Target sequence: MKTLERRFEAAMRSPTPEEAVYFSKLATLEYCGWIEENFDMIVRRLVKPKLKTPDYKNMLETRIIGNNFGFDYKKNFRPMLTSAVGIKNMETIEIYLKSSGQFEIFVSELESIKQHRDNAAHTWIDGPTKTYPSPSVILSKFNTLFPIVKQIYAEVRRL

Starting binder sequence: MTLTEVAERFRKKVDSLSDEQKKELVSNFKFVARLQGVDFNPDLSGDYKKEILEFLDLMEGNELKNEEFVISMLEFLLEVNQ

Backbone model:
């Protein structure tokens, strides 16, 4: 008899249609959670080591990070980063992203995966069939987004 | 960097990290392990150092679906926690 671990691994390689949807949905939701946590982590690391008082550390956690839900560029990421680094520095970063050709890619990737996240959260809305990016497509999206996130972090640190 | 090199740098750094930094790492590691198909079920209310070290052992001890992905994630996580 195969162990439960071996049975799970075999299912991952040759899933039924229902299992394939489940794994794709899980990968999509976990990637979205990673994006949100990663944006929070970046802001935290850029600012928190420079803060001296508990009140301002608490303000970062509650008013800047804690009040920001999601990863839409204009509604979530830009306001949060602006609050952390100042409007002039944020303008500098956005100009850099636009001039380096990364801005539209960054915004479109966030919007694309947000649509899949919203679909995954409301599976009953769109009827009997719903598709999600496979784990391999999620990895490809990560490989497009991740270099831009790393560059934003590096550029903010230079300021 | 190789997987062994980045894992060793994390092992040397773990004691200098805050509990908040360690918790963030464990959360990121859960995502990495999920995409690799490696069984890593950390206790996010527990001993974060133990979970970090366990994850590094798992990555080095398993055949990974995409080693470059793991290395890239670990390199970034190392950079933001310097």
């Amino acid at each position: 008899m195969k162990t439960l671990e071996r049975r799970f691994e075999a299912a991952m390689r040759s899933p039924t249609p229902e299992e394939a949807v489940y794994f794709s949905k899980l990968a999509t939701l976990e990637y979205c959670g990673w994006i949100e946590e990663n944006f929070d982590m970046i802001v935290r690391r850029l600012v928190k080591p420079k803060l001296k008082t508990p009140d301002y550390k608490n303000m970062l956690e509650t008013r800047i990070i804690g009040n920001n839900f999601g990863f839409d560029y204009k509604k979530n990421f830009r306001p949060m980063l602006t609050s952390a680094v100042g409007i002039k520095n944020m303008e500098t970063i956005e100009i850099y992203l636009k001039s380096s050709g990364q801005f539209e890619i960054f915004v479109s990737e966030l919007e694309s995966i947000k649509q899949h996240r919203d679909n995954a959260a409301h599976t009953w809305i769109d009827g009997p069939t719903k598709t999600y990016p496979s784990p391999s497509v999620i990895l490809s999206k990560f490989n497009t987004l991740f270099p831009i996130v790393k560059q934003i972090y590096a550029e903010v640190r230079r300021l | 960097m190789t997987l062994t090199e980045v894992a060793e740098r994390f092992r040397k750094k773990v004691d200098s990290l805050s509990d908040e930094q360690k918790k963030e790492l464990v959360s990121n590691f859960k995502f990495v392990a999920r995409l690799q198909g490696v069984d890593f079920n950390p206790d996010l209310s527990g001993d974060y150092k133990k979970e970090i070290l366990e994850f590094l052992d798992l990555m080095e001890g398993n055949e990974l679906k995409n080693e470059e992905f793991v290395i890239s994630m670990l390199e970034f996580l190392l950079e933001v926690n310097q």

The target is a bacterial RiboL-PSP-HEPN domain-containing protein, and the binder is an 82-residue minibinder. The binder's helices 2 and 4 lie against a helical face of the target, where nonpolar and aromatic residues such as Trp34, Met41, Phe142, Phe146 and Tyr153 sit beside charged ones such as Glu30, Glu37, Arg44 and Arg45.

Every structure and effect described here is computed, not measured. Mutations are always in the binder, and each variant is built on and compared with the reference, the best design so far.

Q: Val80, in helix 4, packs against the target's Met41 and Tyr153. Is V80L expected to increase the binder's affinity?

A: No; essentially no change is expected, and the reference stays. Leu80 keeps both contacts and reaches the target's Arg45, but the binder's Glu20 and Gln21 lose contacts nearby. The gains and losses may cancel.

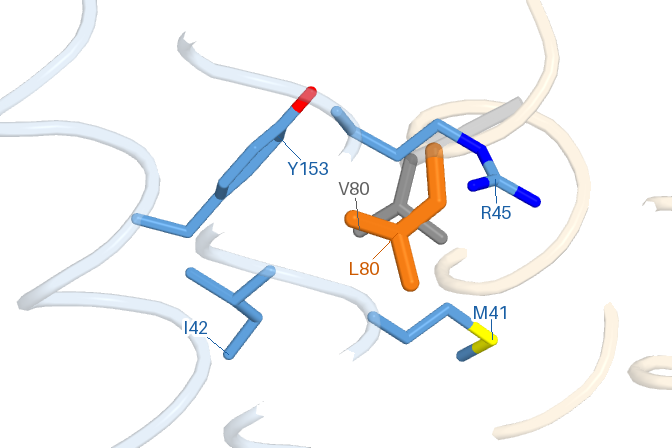
V80L with the target's Met41, Arg45 and Tyr153; in close-ups, old side chains are gray, new ones orange and target residues blue. Here and below, any dashes link polar atoms that lie close in one sampled model; only those that persist from model to model count as bonds in the text.

Q: In helix 4, Phe69 rests on the target's Leu139 and Phe142, and Phe76 on its Ile42, Phe146, Lys150 and Tyr153. Is predicted binding stronger or weaker with F69M+F76L?

A: Weaker, so the pair is dropped. Met69 trades Leu139 for the target's Asn143, Phe146 and Pro147, while Leu76 no longer reaches Ile42. Leucine may fill the large ring's place poorly, although either mutation could be responsible.

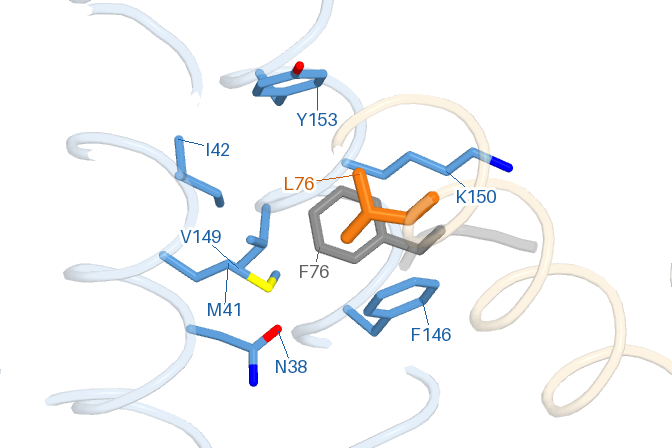
F76L with the target's Ile42, Phe146, Lys150 and Tyr153.

Q: Leu77, in helix 4, lies against the target's Met41. Does the model favour or disfavour complex formation with L77M?

A: Neither; formation is about the same, and leucine stays. Met77 also packs on Met41, suggesting that either nonpolar, helix-friendly side chain can serve here.

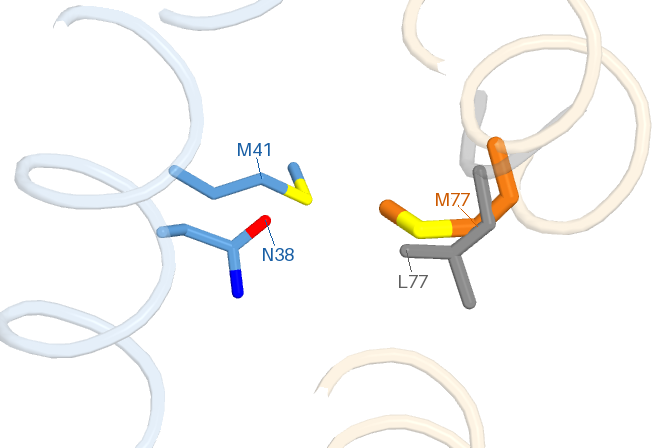
L77M with the target's Asn38 and Met41.

Q: Glu20, in helix 2, forms salt bridges with the target's Arg44, Arg45 and Lys48, but also lies near its like-charged Glu61. Asp39, in a loop, has no steady contact. Should E20Q+D39T raise the predicted affinity?

A: Yes, an increase is expected, and this variant becomes the reference. Gln20 gives up the salt bridges but still packs on Arg44, and Thr39 hydrogen-bonds to the target's Glu9. Both mutations remove a negative charge near a target glutamate, so relief of repulsion is plausible, though the credit cannot be divided.

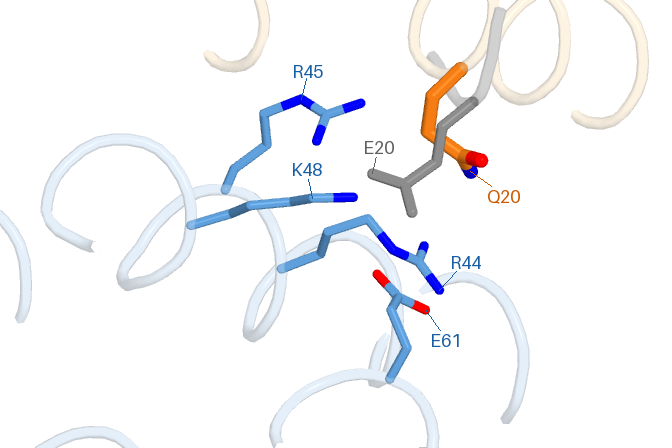
E20Q with the target's Arg44, Arg45, Lys48 and Glu61.

Q: Phe31, in helix 2, sits among the target's Tyr31, Trp34 and Phe142. Which word fits the F31Y variant's modelled binding: stronger or weaker?

A: Weaker, and phenylalanine is kept. The tyrosine still touches Trp34 and Phe142, but exchanges the target's Tyr31 for Glu30. Its hydroxyl may be hard to accommodate in this aromatic cluster.

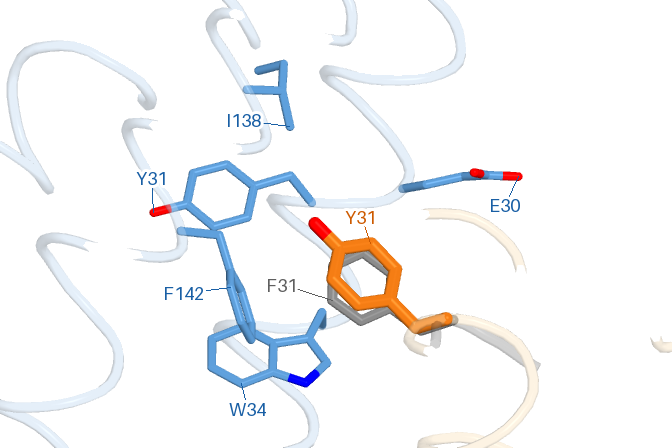
F31Y with the target's Glu30, Tyr31, Trp34 and Phe142.

Q: Leu77 still covers the target's Met41. Is the predicted complex favoured or disfavoured by L77P?

A: Strongly disfavoured, so the reference stands. Pro77 loses Met41 and only grazes the target's Arg45, while the binder's Met73 comes off the target's Phe146. Proline lacks the backbone hydrogen that a helix uses for bonding, so it probably distorts helix 4 as well as removing packing that leucine and methionine both supply.

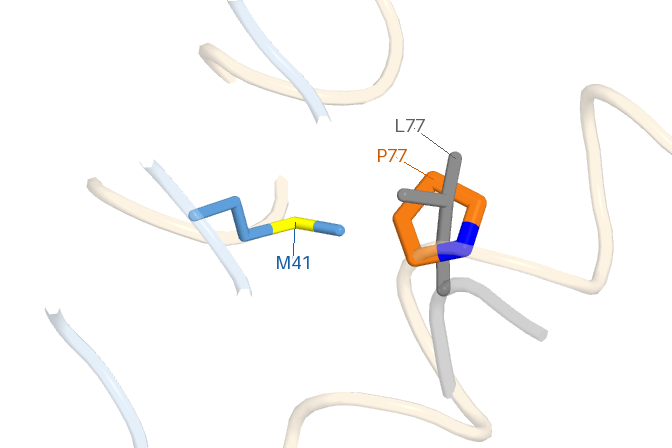
L77P with the target's Met41.

Q: Gln21, in helix 2, packs against the target's Arg45. Is Q21N expected to improve affinity?

A: No; it is expected to stay about level, and glutamine remains. Asn21 keeps the packing and adds a hydrogen bond to Arg45. Exposed hydrogen bonds compete with water, which may be why this one brings no clear gain.

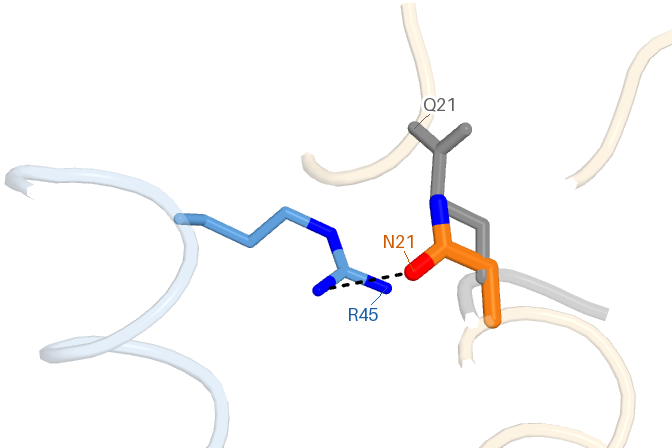
Q21N with the target's Arg45.

Q: Glu24, in helix 2, packs on the target's Met41 and forms salt bridges with its Arg44 and Arg45. Phe76 lies among the target's Ile42, Phe146, Lys150 and Tyr153. Does E24D+F76D give stronger or weaker computed binding?

A: Much weaker, and the pair is discarded. The model cannot place this binder reliably, so there are no new contacts to read. Putting a short, charged side chain on a largely nonpolar patch makes F76D a likely suspect, but E24D may contribute.

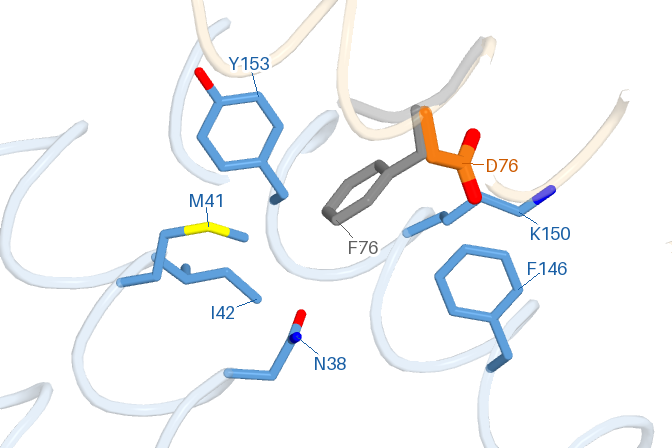
F76D, with the variant laid onto the earlier design's pose, beside the target's Ile42, Phe146, Lys150 and Tyr153.

Q: Phe76 occupies that same patch, and Glu79, a turn along helix 4, just brushes the target's Tyr153 and Arg157. Is complex formation predicted to be favoured or disfavoured by F76M+E79D?

A: Heavily disfavoured, and neither mutation is kept. Again the binder's position is uncertain. Flexible methionine may be a poor substitute for a flat ring, and aspartate supports a helix less well than glutamate. The two effects cannot be separated.

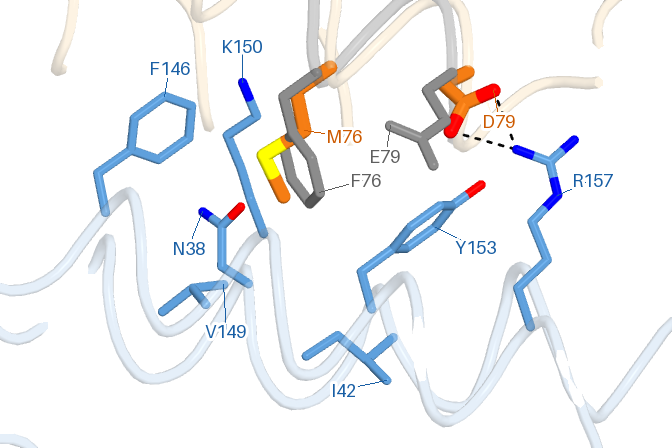
F76M+E79D with the target's Ile42, Phe146, Tyr153 and Arg157.

Q: Thr39, in its loop, hydrogen-bonds to the target's Glu9. Is an increase in affinity expected from T39P?

A: No; little or no change is expected, and threonine stays. Pro39 rests against Glu9 without the hydrogen bond, which suggests that the bond itself matters little. Loops also tend to accept proline more readily than helices do.

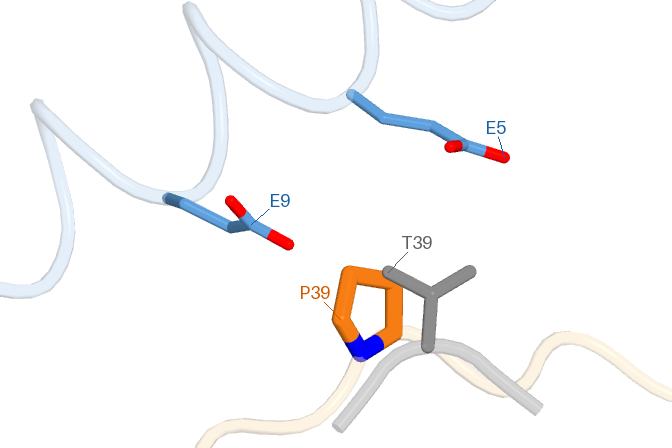
T39P with the target's Glu5 and Glu9.

Q: Glu24 still touches the target's Met41 and pairs with its Arg44 and Arg45. Pick the word for the E24P variant's predicted binding: stronger or weaker?

A: Stronger, by a large margin, and this becomes the reference. Pro24 abandons those contacts and packs on the target's Glu37. The binder's Asn28 gains a hydrogen bond to Glu37 and packing on the target's Trp34, and Phe31 reaches the target's Ile138, although helix 4 loses some contacts. Proline may reshape helix 2 so that it seats better. Removing a negative charge near Glu37 could also help.

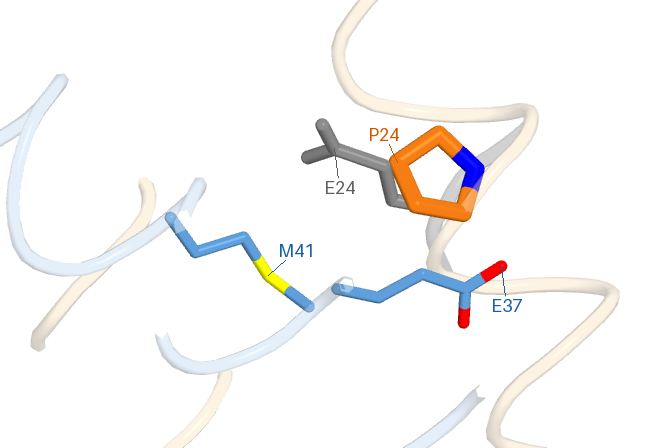
E24P, with the old binder laid onto the new pose, beside the target's Glu37 and Met41.

Q: Ser72, in helix 4, hydrogen-bonds to the target's Lys150. Does S72R favour or disfavour the modelled complex?

A: It strongly disfavours it, so serine is retained. Arg72 loses the hydrogen bond and makes only glancing contact with the target's Phe146. A long, positive side chain probably fits badly next to a positive lysine.

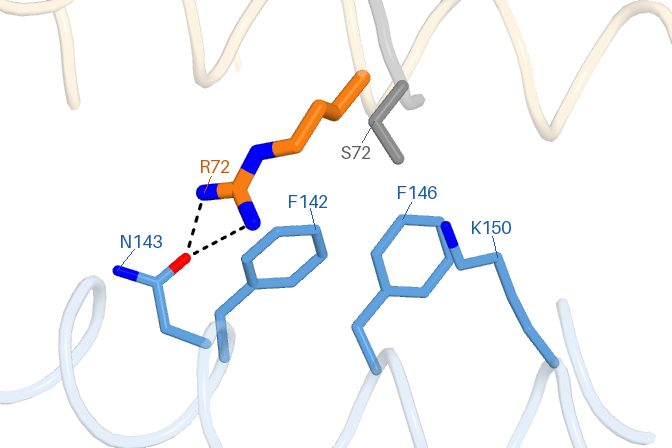
S72R with the target's Phe146 and Lys150.

Q: Val80 continues to span the target's Met41 and Tyr153. Is V80T expected to increase affinity?

A: No; a large decrease is expected, and valine stays. Thr80 keeps Tyr153 but loses Met41, and the binder's Pro24 and Gln82 also lose their target contacts. Threonine has valine's shape with a hydroxyl in place of a methyl. Since leucine was tolerated earlier, nonpolar character seems to matter more here than exact size.

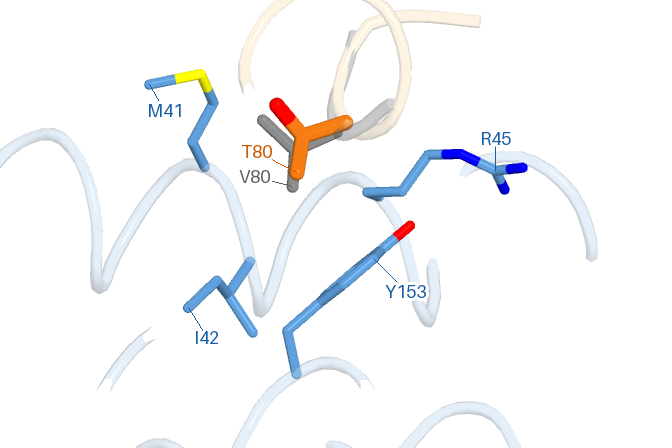
V80T with the target's Met41 and Tyr153.

Q: Phe69 now packs only on the target's Phe142. Is the F69I variant predicted to bind more strongly or more weakly?

A: More strongly, and it takes over as the reference. Ile69 touches the same Phe142, while the binder's Asn28 loses its packing on the target's Trp34. These contacts do not explain the gain, though a more compact nonpolar side chain may simply fit better.

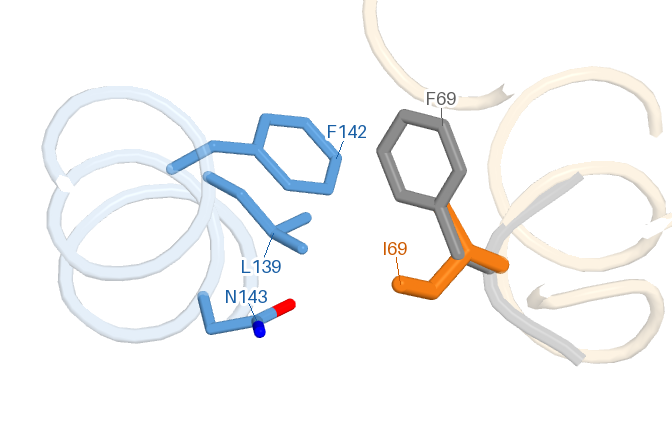
F69I with the target's Leu139, Phe142 and Asn143.

Q: In helix 2, Asn28 hydrogen-bonds to the target's Trp34, Glu37 and Asn38. The binder's Arg34 lies along the target's Leu26 and Ala27 and forms a salt bridge with its Glu30. Is complex formation favoured or disfavoured by N28A+R34E in the prediction?

A: Strongly disfavoured, and the reference is unchanged. Ala28 cannot make those hydrogen bonds, and the binder's new Glu34 hardly reaches the target, bringing a negative charge where a positive one paired with Glu30. The binder's Lys30 picks up a salt bridge to Glu30, apparently without making up the loss. Either mutation, or both, could be responsible.

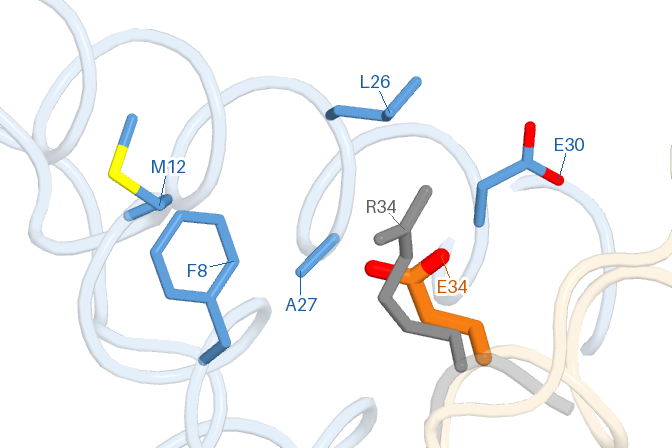
R34E with the target's Leu26, Ala27 and Glu30.

Q: Phe31 now contacts the target's Glu30, Tyr31, Trp34, Ile138 and Phe142. Should F31H increase the predicted affinity?

A: No; a steep decrease is expected, so phenylalanine stays. His31 hydrogen-bonds to Glu30 and still touches Trp34, but leaves the target's Tyr31, Ile138 and Phe142. As with tyrosine, a more polar ring seems to settle less well into the nonpolar cluster.

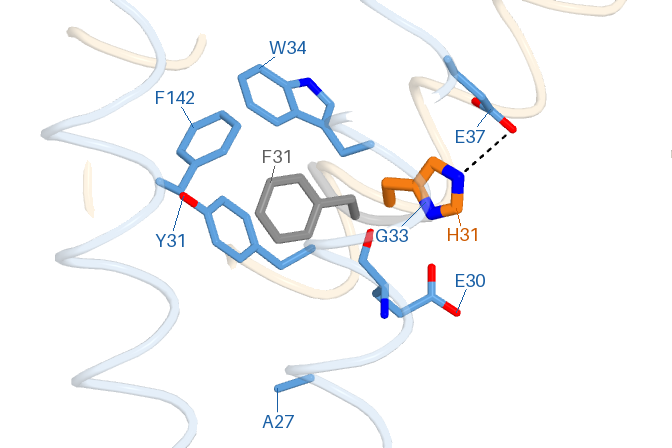
F31H with the target's Glu30, Tyr31, Trp34 and Phe142.

The best design overall carries E20Q+E24P+D39T+F69I. It is predicted to bind much more strongly than the starting binder, and its interface is modelled with confidence.

Final binder sequence: MTLTEVAERFRKKVDSLSDQQKKPLVSNFKFVARLQGVTFNPDLSGDYKKEILEFLDLMEGNELKNEEIVISMLEFLLEVNQ

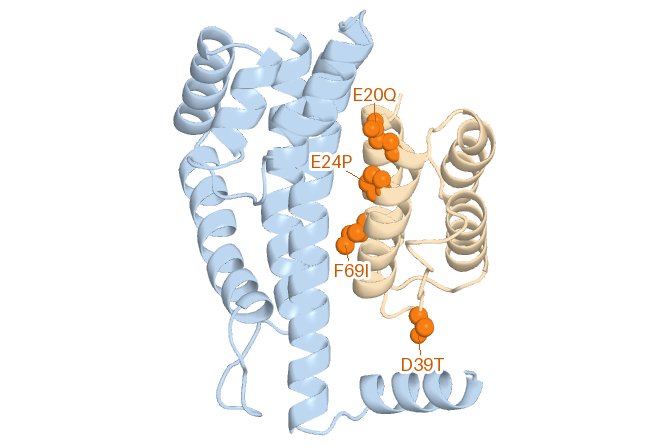
The final complex, with the target pale blue, the binder pale orange and the side chains that differ from the start as orange spheres.

The predictions favour a nonpolar core on the binder. Phe31 suits the cluster around the target's Tyr31, Trp34 and Phe142, and isoleucine does better than phenylalanine at binder position 69. Phe76 covers the target's Ile42, Phe146 and Tyr153, and every variant replacing it fares worse, though each carries a second mutation. Against the target's Met41, leucine or methionine serves at position 77, and valine or leucine at 80.

Around that core, the predictions favour proline at binder position 24, small polar Ser72, and neutral residues at 20 and 39, a change tested only as a pair. They also support keeping Asn28 and Arg34 together, facing the target's Glu37 and Glu30 respectively. They argue against polar rings at 31, threonine at 80, arginine at 72 and proline at 77.